# Binding a strand edge of histamine N-methyltransferase

The surface this binder covers on histamine N-methyltransferase is the edge of a β-strand, flanked by helices. The binder, a 63-residue miniprotein, pairs its first strand with that edge and lays a phenylalanine-rich helix alongside. Every structure and outcome here reflects a computed prediction, and none comes from an experiment.

Target sequence: MASSMRSLFSDHSRYVESFRRFLNNSTEHQCMQEFLDKKLPGIIARIGDKKSEIKILSIGGGAGEIDLQILAKVQDQFPGVPINNEVVEPSAEQIAKYKEFVAKSSNLENIKFAWHKETSSEYQNRVMENKELQKWDFIHMIQMLYYVKDIPATLKFFHSLLAPSAKILIVLVSE

Starting binder: MKKKKKKFKFLVAVIDGDGKYVIYTSDDDNDEPRTVNADDFDLFLLAFFKDFERFKFFFFKPN

Co-folded model of the target and the binder:
């Protein structure tokens, strides 16, 4: 497979375009990092109060880069409390990257992960059809709502899944 | 040829189990979060969509 590696660097225009995308993504990561450092702690401050475990639902978790940073903040707030982190993500490729990222990461011993290869709509239909009673302490929707056809119905559904003291976090970024 | 600093716009909403929520935009000159106390979730949805409609996205929106 040596030919596919060669094509990455054989086109100067492609290299320049990749570099420009990298710079843009770095700026967005800096803004997200500031939000995670400055605002997220107050948002999650009470989600684990009087609970023996914290149940977190990641809608559109992608490759897990933001998810693991969120989990680190939850661990800081509630040291030693078991965390169940479930991910709803339709892309098998993103799930594979997420699992690889988790395998390379340390300090995850008190976190259980589960991945569901489905869209948020498919997850909603499955939960409703199976009459699942699971409640969540923290639900987050990072950069995914603009892919949803019926946002009001989606938000009503996930709002109905909140446990006491729970929060939903929605983040959307525009350029 | 001066480049202006690129500003990122966030729309952040937080919904708690008590029916309260906070909306914050990072690219607003006021940068103040606002709290809307709602008697039911439908009132929250109206307030959220008011901000969502003003907060346009550049990315393709699926139909």
């Amino acid at each position: 497979m040596a030919s596919s590696m060669r094509s990455l660097f054989s086109d100067h225009s492609r290299y320049v375009e990749s570099f420009r995308r990298f710079l843009n993504n770095s700026t967005e990561h800096q803004c997200m990092q500031e939000f995670l450092d400055k605002k997220l702690p107050g948002i999650i401050a009470r989600i684990g109060d009087k609970k023996s475990e914290i149940k977190i639902l990641s809608i559109g978790g992608g490759a897990g880069e933001i998810d693991l940073q969120i989990l680190a903040k939850v661990q800081d707030q509630f040291p030693g409390v078991p965390i169940n982190n479930e991910v709803v993500e339709p892309s098998a490729e993103q799930i594979a990257k997420y699992k690889e990222f988790v395998a390379k990461s340390s300090n995850l011993e008190n976190i259980k992960f589960a991945w569901h290869k489905e869209t948020s709509s498919e997850y909603q239909n499955r939960v409703m059809e199976n009459k699942e009673l699971q409640k969540w302490d923290f639900i987050h929707m990072i950069q995914m709502l603009y892919y949803v056809k019926d946002i009001p119905a989606t938000l009503k559904f996930f709002h109905s899944l909140l446990a006491p003291s729970a929060k939903i976090l929605i983040v959307l970024v525009s350029e | 040829m001066k480049k202006k600093k690129k500003k990122f716009k966030f729309l952040v909403a937080v919904i708690d189990g008590d029916g309260k929520y906070v909306i914050y935009t990072s690219d607003d000159d006021n940068d103040e979060p606002r709290t809307v106390n709602a008697d039911d979730f439908d009132l929250f949805l109206l307030a959220f969509f008011k901000d969502f409609e003003r907060f346009k996205f550049f990315f393709f929106k699926p139909n």

Backbone hydrogen bonds join binder Lys9, Leu11, Ala13 and Ile15 to target Ser174, Leu172, Ile170 and Ile168, respectively. All substitutions are in the binder, and each trial is built on and compared with the best design so far.

## The paired strand and the helix beside it

What happens if we change lysine 9 to proline? Predicted binding stays about the same, so lysine remains. Proline keeps the backbone pairing with target Ser174 and adds a contact with target Cys31, suggesting that this end of the strand tolerates a rigid ring.

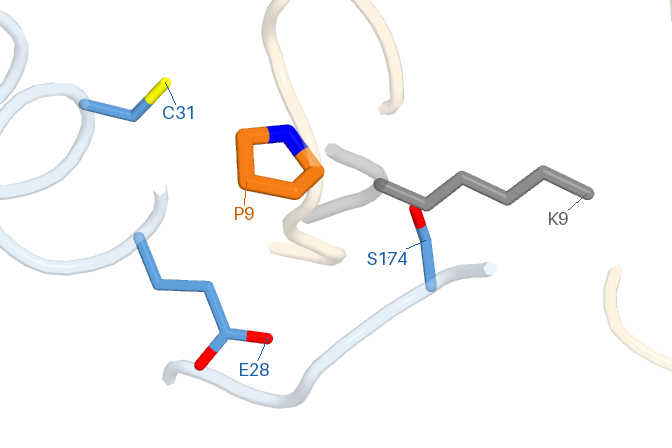
Lysine 9 to proline, with the old side chain in gray, the new one in orange and target Glu28, Cys31 and Ser174 in blue. Each close-up shows one of several predicted models, with close polar atoms joined by dashes; the text goes by what most predictions agree on, which may be fewer bonds.

In the helix, what does phenylalanine 48 to isoleucine do? It is expected to hurt. The ring nestles among target Leu145, Leu155 and Ile170, whereas isoleucine finds no lasting partner. Both are hydrophobic, so the difference probably lies in reach and shape.

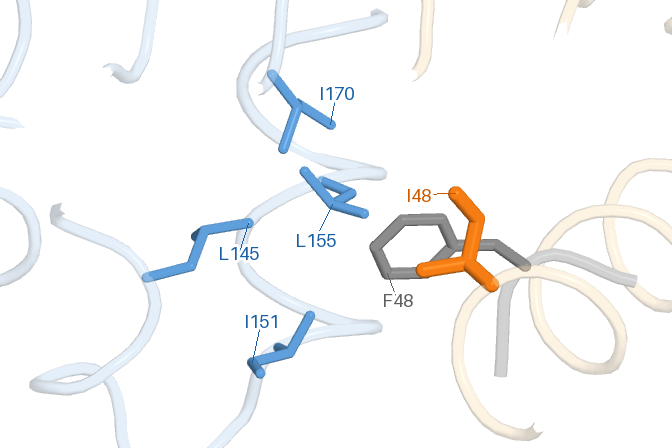
Phenylalanine 48 to isoleucine, with target Leu145, Ile151, Leu155 and Ile170.

Suppose we combine phenylalanine 48 to glycine, phenylalanine 49 to tyrosine, phenylalanine 58 to histidine and phenylalanine 60 to tryptophan? The predicted loss is large, and the binder can no longer be placed reliably. Binder Phe49 originally meets target Pro152, while positions 58 and 60 make little contact. Losing the ring at 48 is a plausible cause, though this trial cannot isolate it.

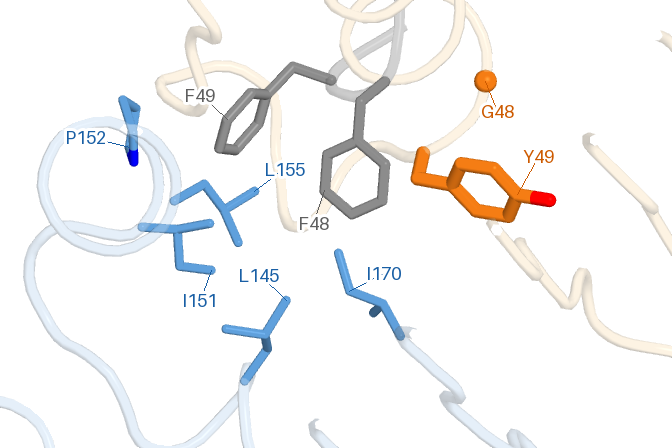
Phenylalanine 48 to glycine and phenylalanine 49 to tyrosine, overlaid on the earlier pose near target Leu145, Pro152 and Leu155.

How about lysine 6 to glutamate, alanine 13 to threonine, phenylalanine 48 to proline and phenylalanine 49 to tryptophan? This variant is predicted to bind far worse, and its placement is uncertain. Glutamate could repel target Glu175, lysine's salt-bridge partner, threonine could crowd target Ile170, and proline tends to break helices. The blame may be shared.

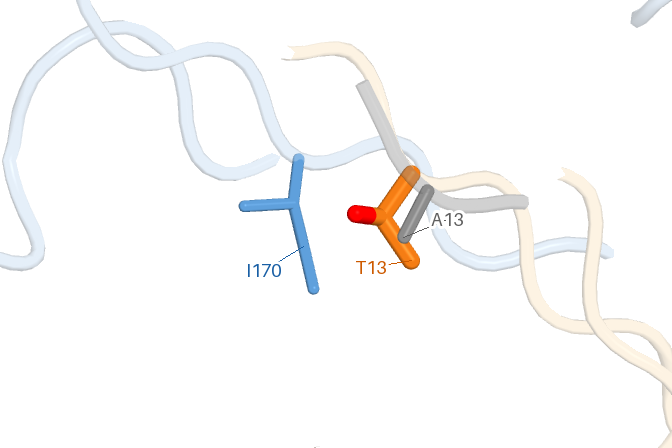
Alanine 13 to threonine, beside target Ile170.

## Side chains along the strand and its flanks

What would you expect from leucine 11 to phenylalanine? It is a predicted loss. Either residue bonds to the backbone of target Leu172 and rests against it, so the contacts do not explain the difference.

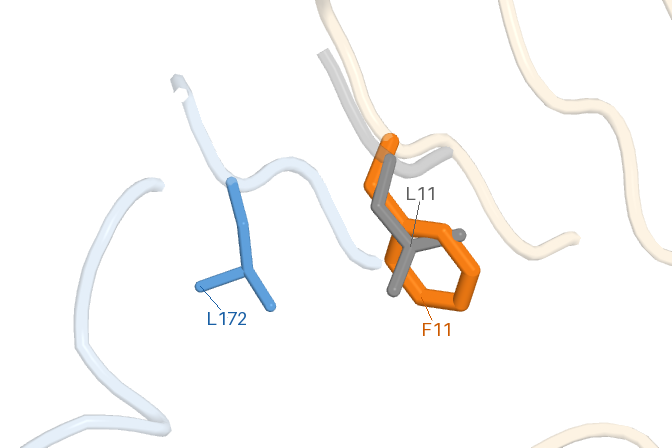
Leucine 11 to phenylalanine, beside target Leu172.

What follows from phenylalanine 8 to threonine, valine 12 to leucine, phenylalanine 41 to tyrosine and phenylalanine 57 to tyrosine? Together they are expected to reduce affinity. Binder Thr8 hydrogen-bonds to target Thr27 but leaves target Val173, and binder Leu12 exchanges target Val171 for Ile43 and Leu169. Binder Tyr41 bonds to the target backbone but gives up target His159, while the salt bridge from binder Asp42 to target Lys156 disappears. The new hydrogen bonds apparently do not repay the losses.

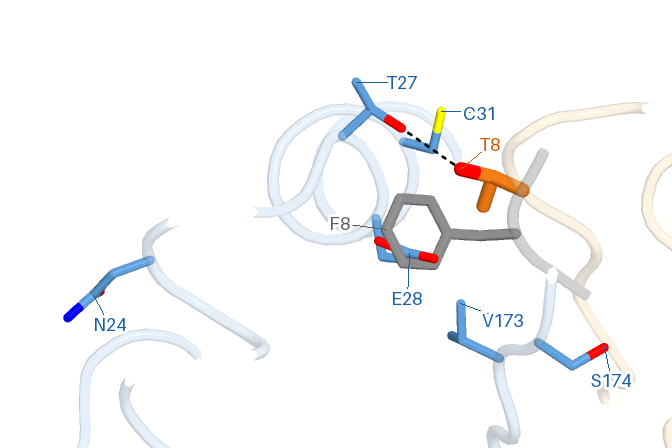
Phenylalanine 8 to threonine, with target Thr27, Glu28, Cys31 and Val173.

How does alanine 13 to arginine fare? It is predicted to bind worse. Contact with target Ile170 persists, but binder Phe10 and Val12 lose target Val173 and Val171, respectively. A long, charged side chain may sit awkwardly in this hydrophobic seam.

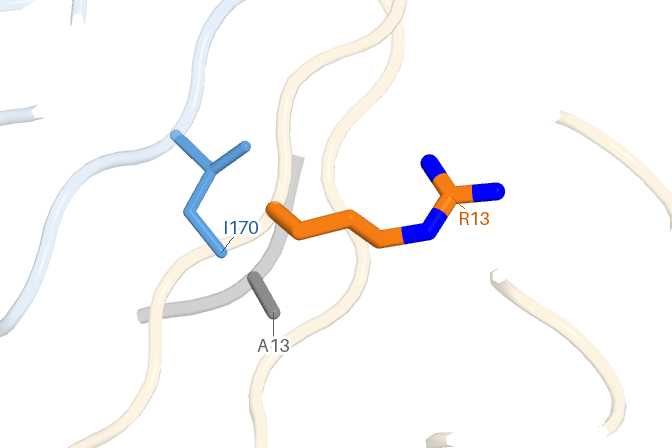
Alanine 13 to arginine, beside target Ile170.

What if we make valine 14 to asparagine, leucine 45 to phenylalanine, phenylalanine 55 to histidine and phenylalanine 59 to valine? The set is expected to hurt badly, leaving no dependable binding arrangement. The original residues cover a broad area, including target Ile43, Leu155, Leu172 and Tyr146. Added polarity and altered sizes could disturb strand and helix at once.

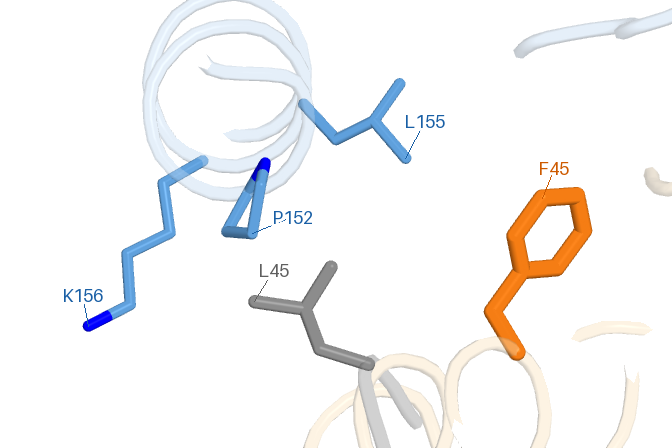
Leucine 45 to phenylalanine, overlaid on the earlier pose near target Pro152, Leu155 and Lys156.

Does phenylalanine 57 to glutamate, in the helix, change anything? The prediction is essentially level, and the substitution is set aside. Neither side chain consistently touches the target, which probably explains why such different chemistry is tolerated.

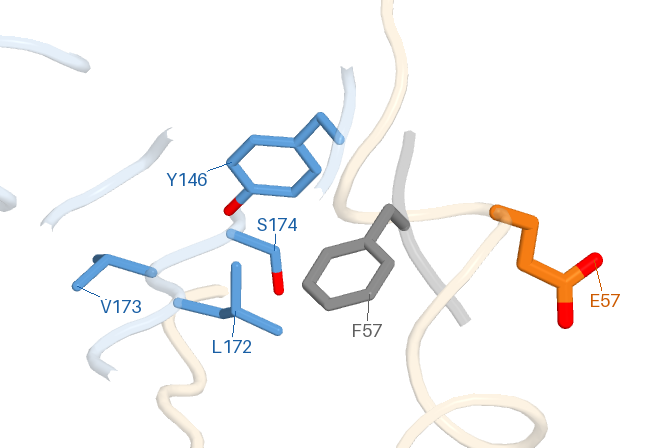
Phenylalanine 57 to glutamate, with target Tyr146, Leu172, Val173 and Ser174.

Where do phenylalanine 10 to histidine, leucine 11 to tyrosine, phenylalanine 57 to tyrosine and phenylalanine 60 to methionine take us? They bring a predicted loss. Binder His10 gains a hydrogen bond to target Glu28, but binder Tyr11 retains only its backbone bond to target Leu172. Positions 57 and 60 remain unengaged. The result fits a preference for leucine at 11 without proving it.

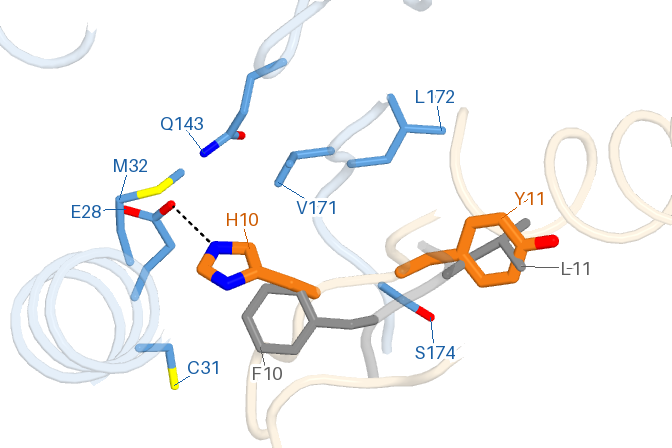
Phenylalanine 10 to histidine and leucine 11 to tyrosine, with target Glu28, Cys31, Met32 and Leu172.

And alanine 13 to phenylalanine? It is expected to reduce affinity. The contacts with target Ile170 are unchanged and offer no explanation. Since charged and hydrophobic replacements both fall short, bulk is the likelier problem.

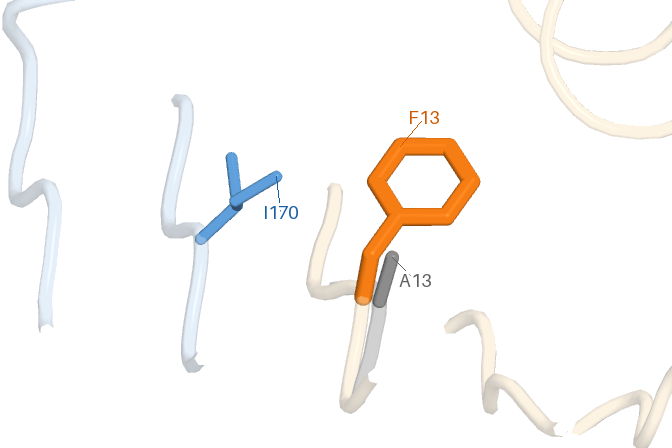
Alanine 13 to phenylalanine, beside target Ile170.

## The rim of the interface

What comes of phenylalanine 8 to valine, tyrosine 24 to tryptophan, serine 26 to arginine and phenylalanine 59 to arginine? This is a predicted gain, and all four are carried forward in the best design so far. On the binder's second strand, Arg26 forms a salt bridge with target Glu34 where serine had no partner, while Trp24 makes no regular contact. Binder Val8, in a loop, meets target Phe22 and bonds through its backbone to target Thr27. Binder Arg59 trades contact with target Tyr146 for a hydrogen bond to the backbone of target Val148. Polar links may suit these margins, but no single substitution can claim the credit.

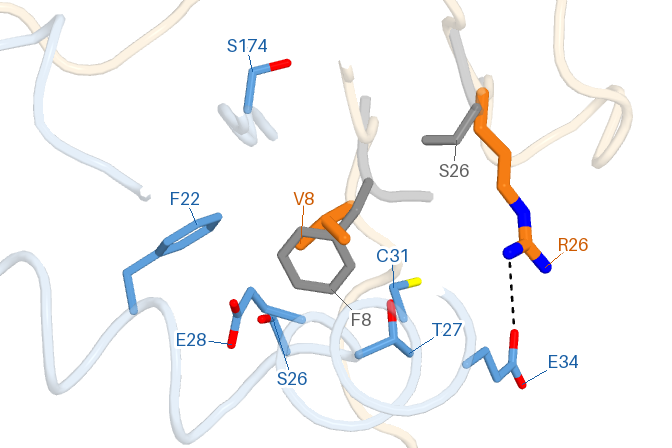
Phenylalanine 8 to valine and serine 26 to arginine, with target Phe22, Thr27, Glu28 and Glu34.

On this new background, what does leucine 45 to glutamine do in the helix? Predicted affinity hardly moves, and leucine stays. Glutamine lets go of target Leu155 but hydrogen-bonds to the backbone of target Pro152, perhaps an even exchange.

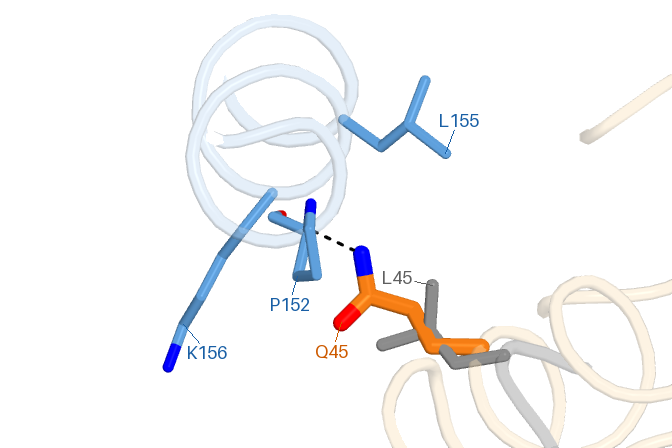
Leucine 45 to glutamine, with target Pro152, Leu155 and Lys156.

## Both faces of the strand pair

How much difference does valine 12 to isoleucine make? It is expected to enhance affinity greatly, and it joins the best design so far. Here valine touches only target Phe35, while isoleucine also reaches target Val171, and binder Leu11 settles back against target Leu172. The extra carbon may fill a gap while keeping the β-branched shape that strands favor. Leucine, tried only alongside other substitutions, lacks that shape and misses target Val171.

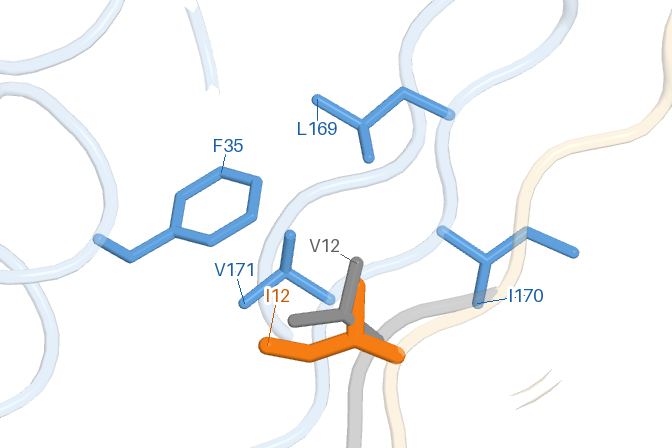
Valine 12 to isoleucine, with target Phe35, Leu169, Ile170 and Val171.

What about phenylalanine 48 to glutamine? The design is predicted to bind far worse, and the binder shifts position. Glutamine holds none of the ring's contacts with target Leu145, Ile151, Leu155 and Ile170. As with isoleucine, the inference is that this patch needs a large hydrophobic surface against it.

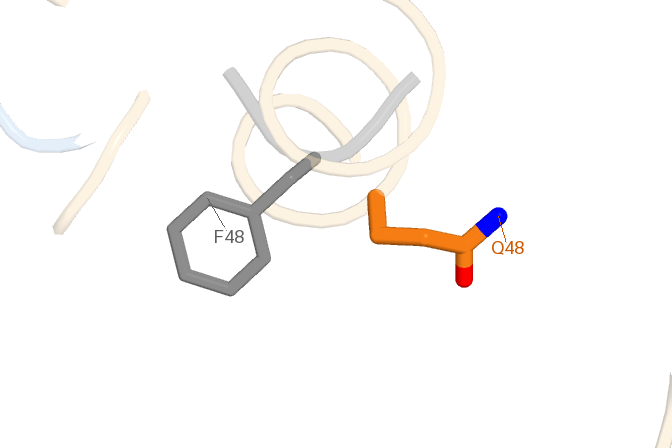
Phenylalanine 48 to glutamine, with the old binder overlaid on the new pose and no target residue near enough to draw.

What is the effect of isoleucine 15 to valine? The predicted loss is large. Backbone pairing with target Ile168 survives, but the shorter side chain no longer presses against that residue or target His159. Binder Asp16 also loses its salt bridge to target Lys167, so isoleucine's reach seems to secure this end of the strand.

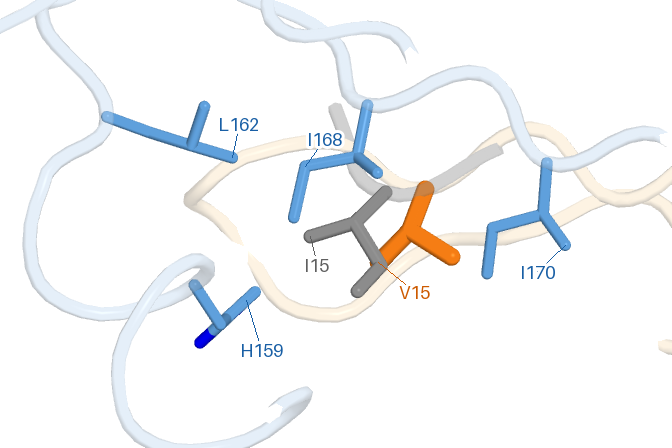
Isoleucine 15 to valine, with target His159, Leu162, Ile168 and Ile170.

Does lysine 9 to proline behave differently in the present design? It is again predicted to be neutral and is not kept. Proline leans on target Ser174 and preserves the backbone bond to it, which seems to be this position's main job.

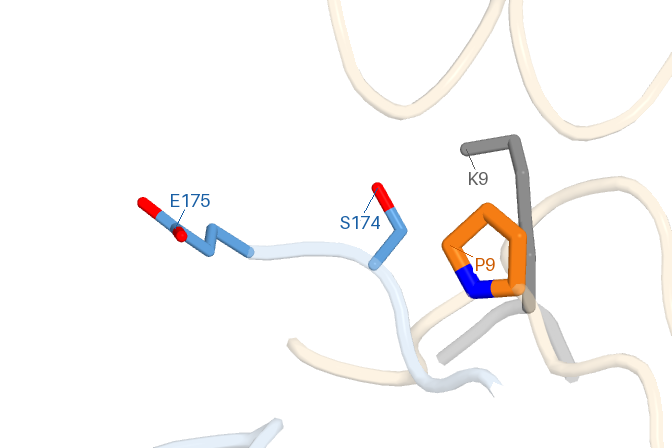
Lysine 9 to proline, with target Ser174 and Glu175.

## The whole interface

The best design overall combines phenylalanine 8 to valine, valine 12 to isoleucine, tyrosine 24 to tryptophan, serine 26 to arginine and phenylalanine 59 to arginine. It is predicted to bind far better than the start, with a confidently modelled interface.

Final binder: MKKKKKKVKFLIAVIDGDGKYVIWTRDDDNDEPRTVNADDFDLFLLAFFKDFERFKFFRFKPN

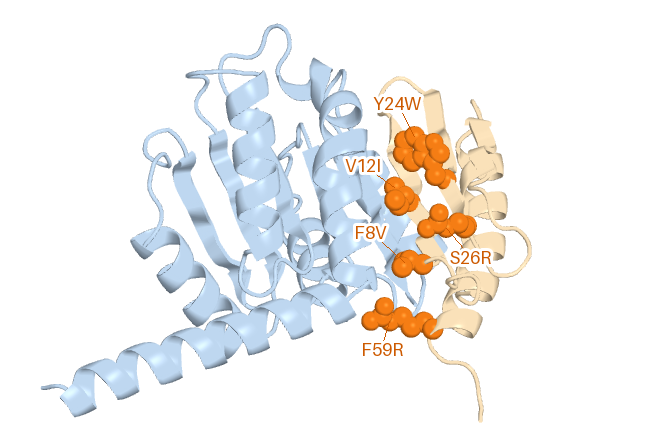
The final complex, with the target in pale blue, the binder in pale orange and the side chains that differ from the start as orange spheres.

So what does this target want? The predictions favor a strand paired along target Ile168 to Ser174, carrying closely fitted hydrophobic side chains: leucine at binder position 11, isoleucine at 12 and 15, and a small alanine at 13. From the binder's helix, they favor Phe48 against the patch of target Leu145, Ile151, Leu155 and Ile170. Binder Val8, Trp24, Arg26 and Arg59 are supported only as a group, while positions 9, 45 and 57 tolerate the single substitutions tried. The predictions argue against an aromatic ring at 11, bulk at 13, shorter side chains at 12 or 15, and smaller or polar residues at 48.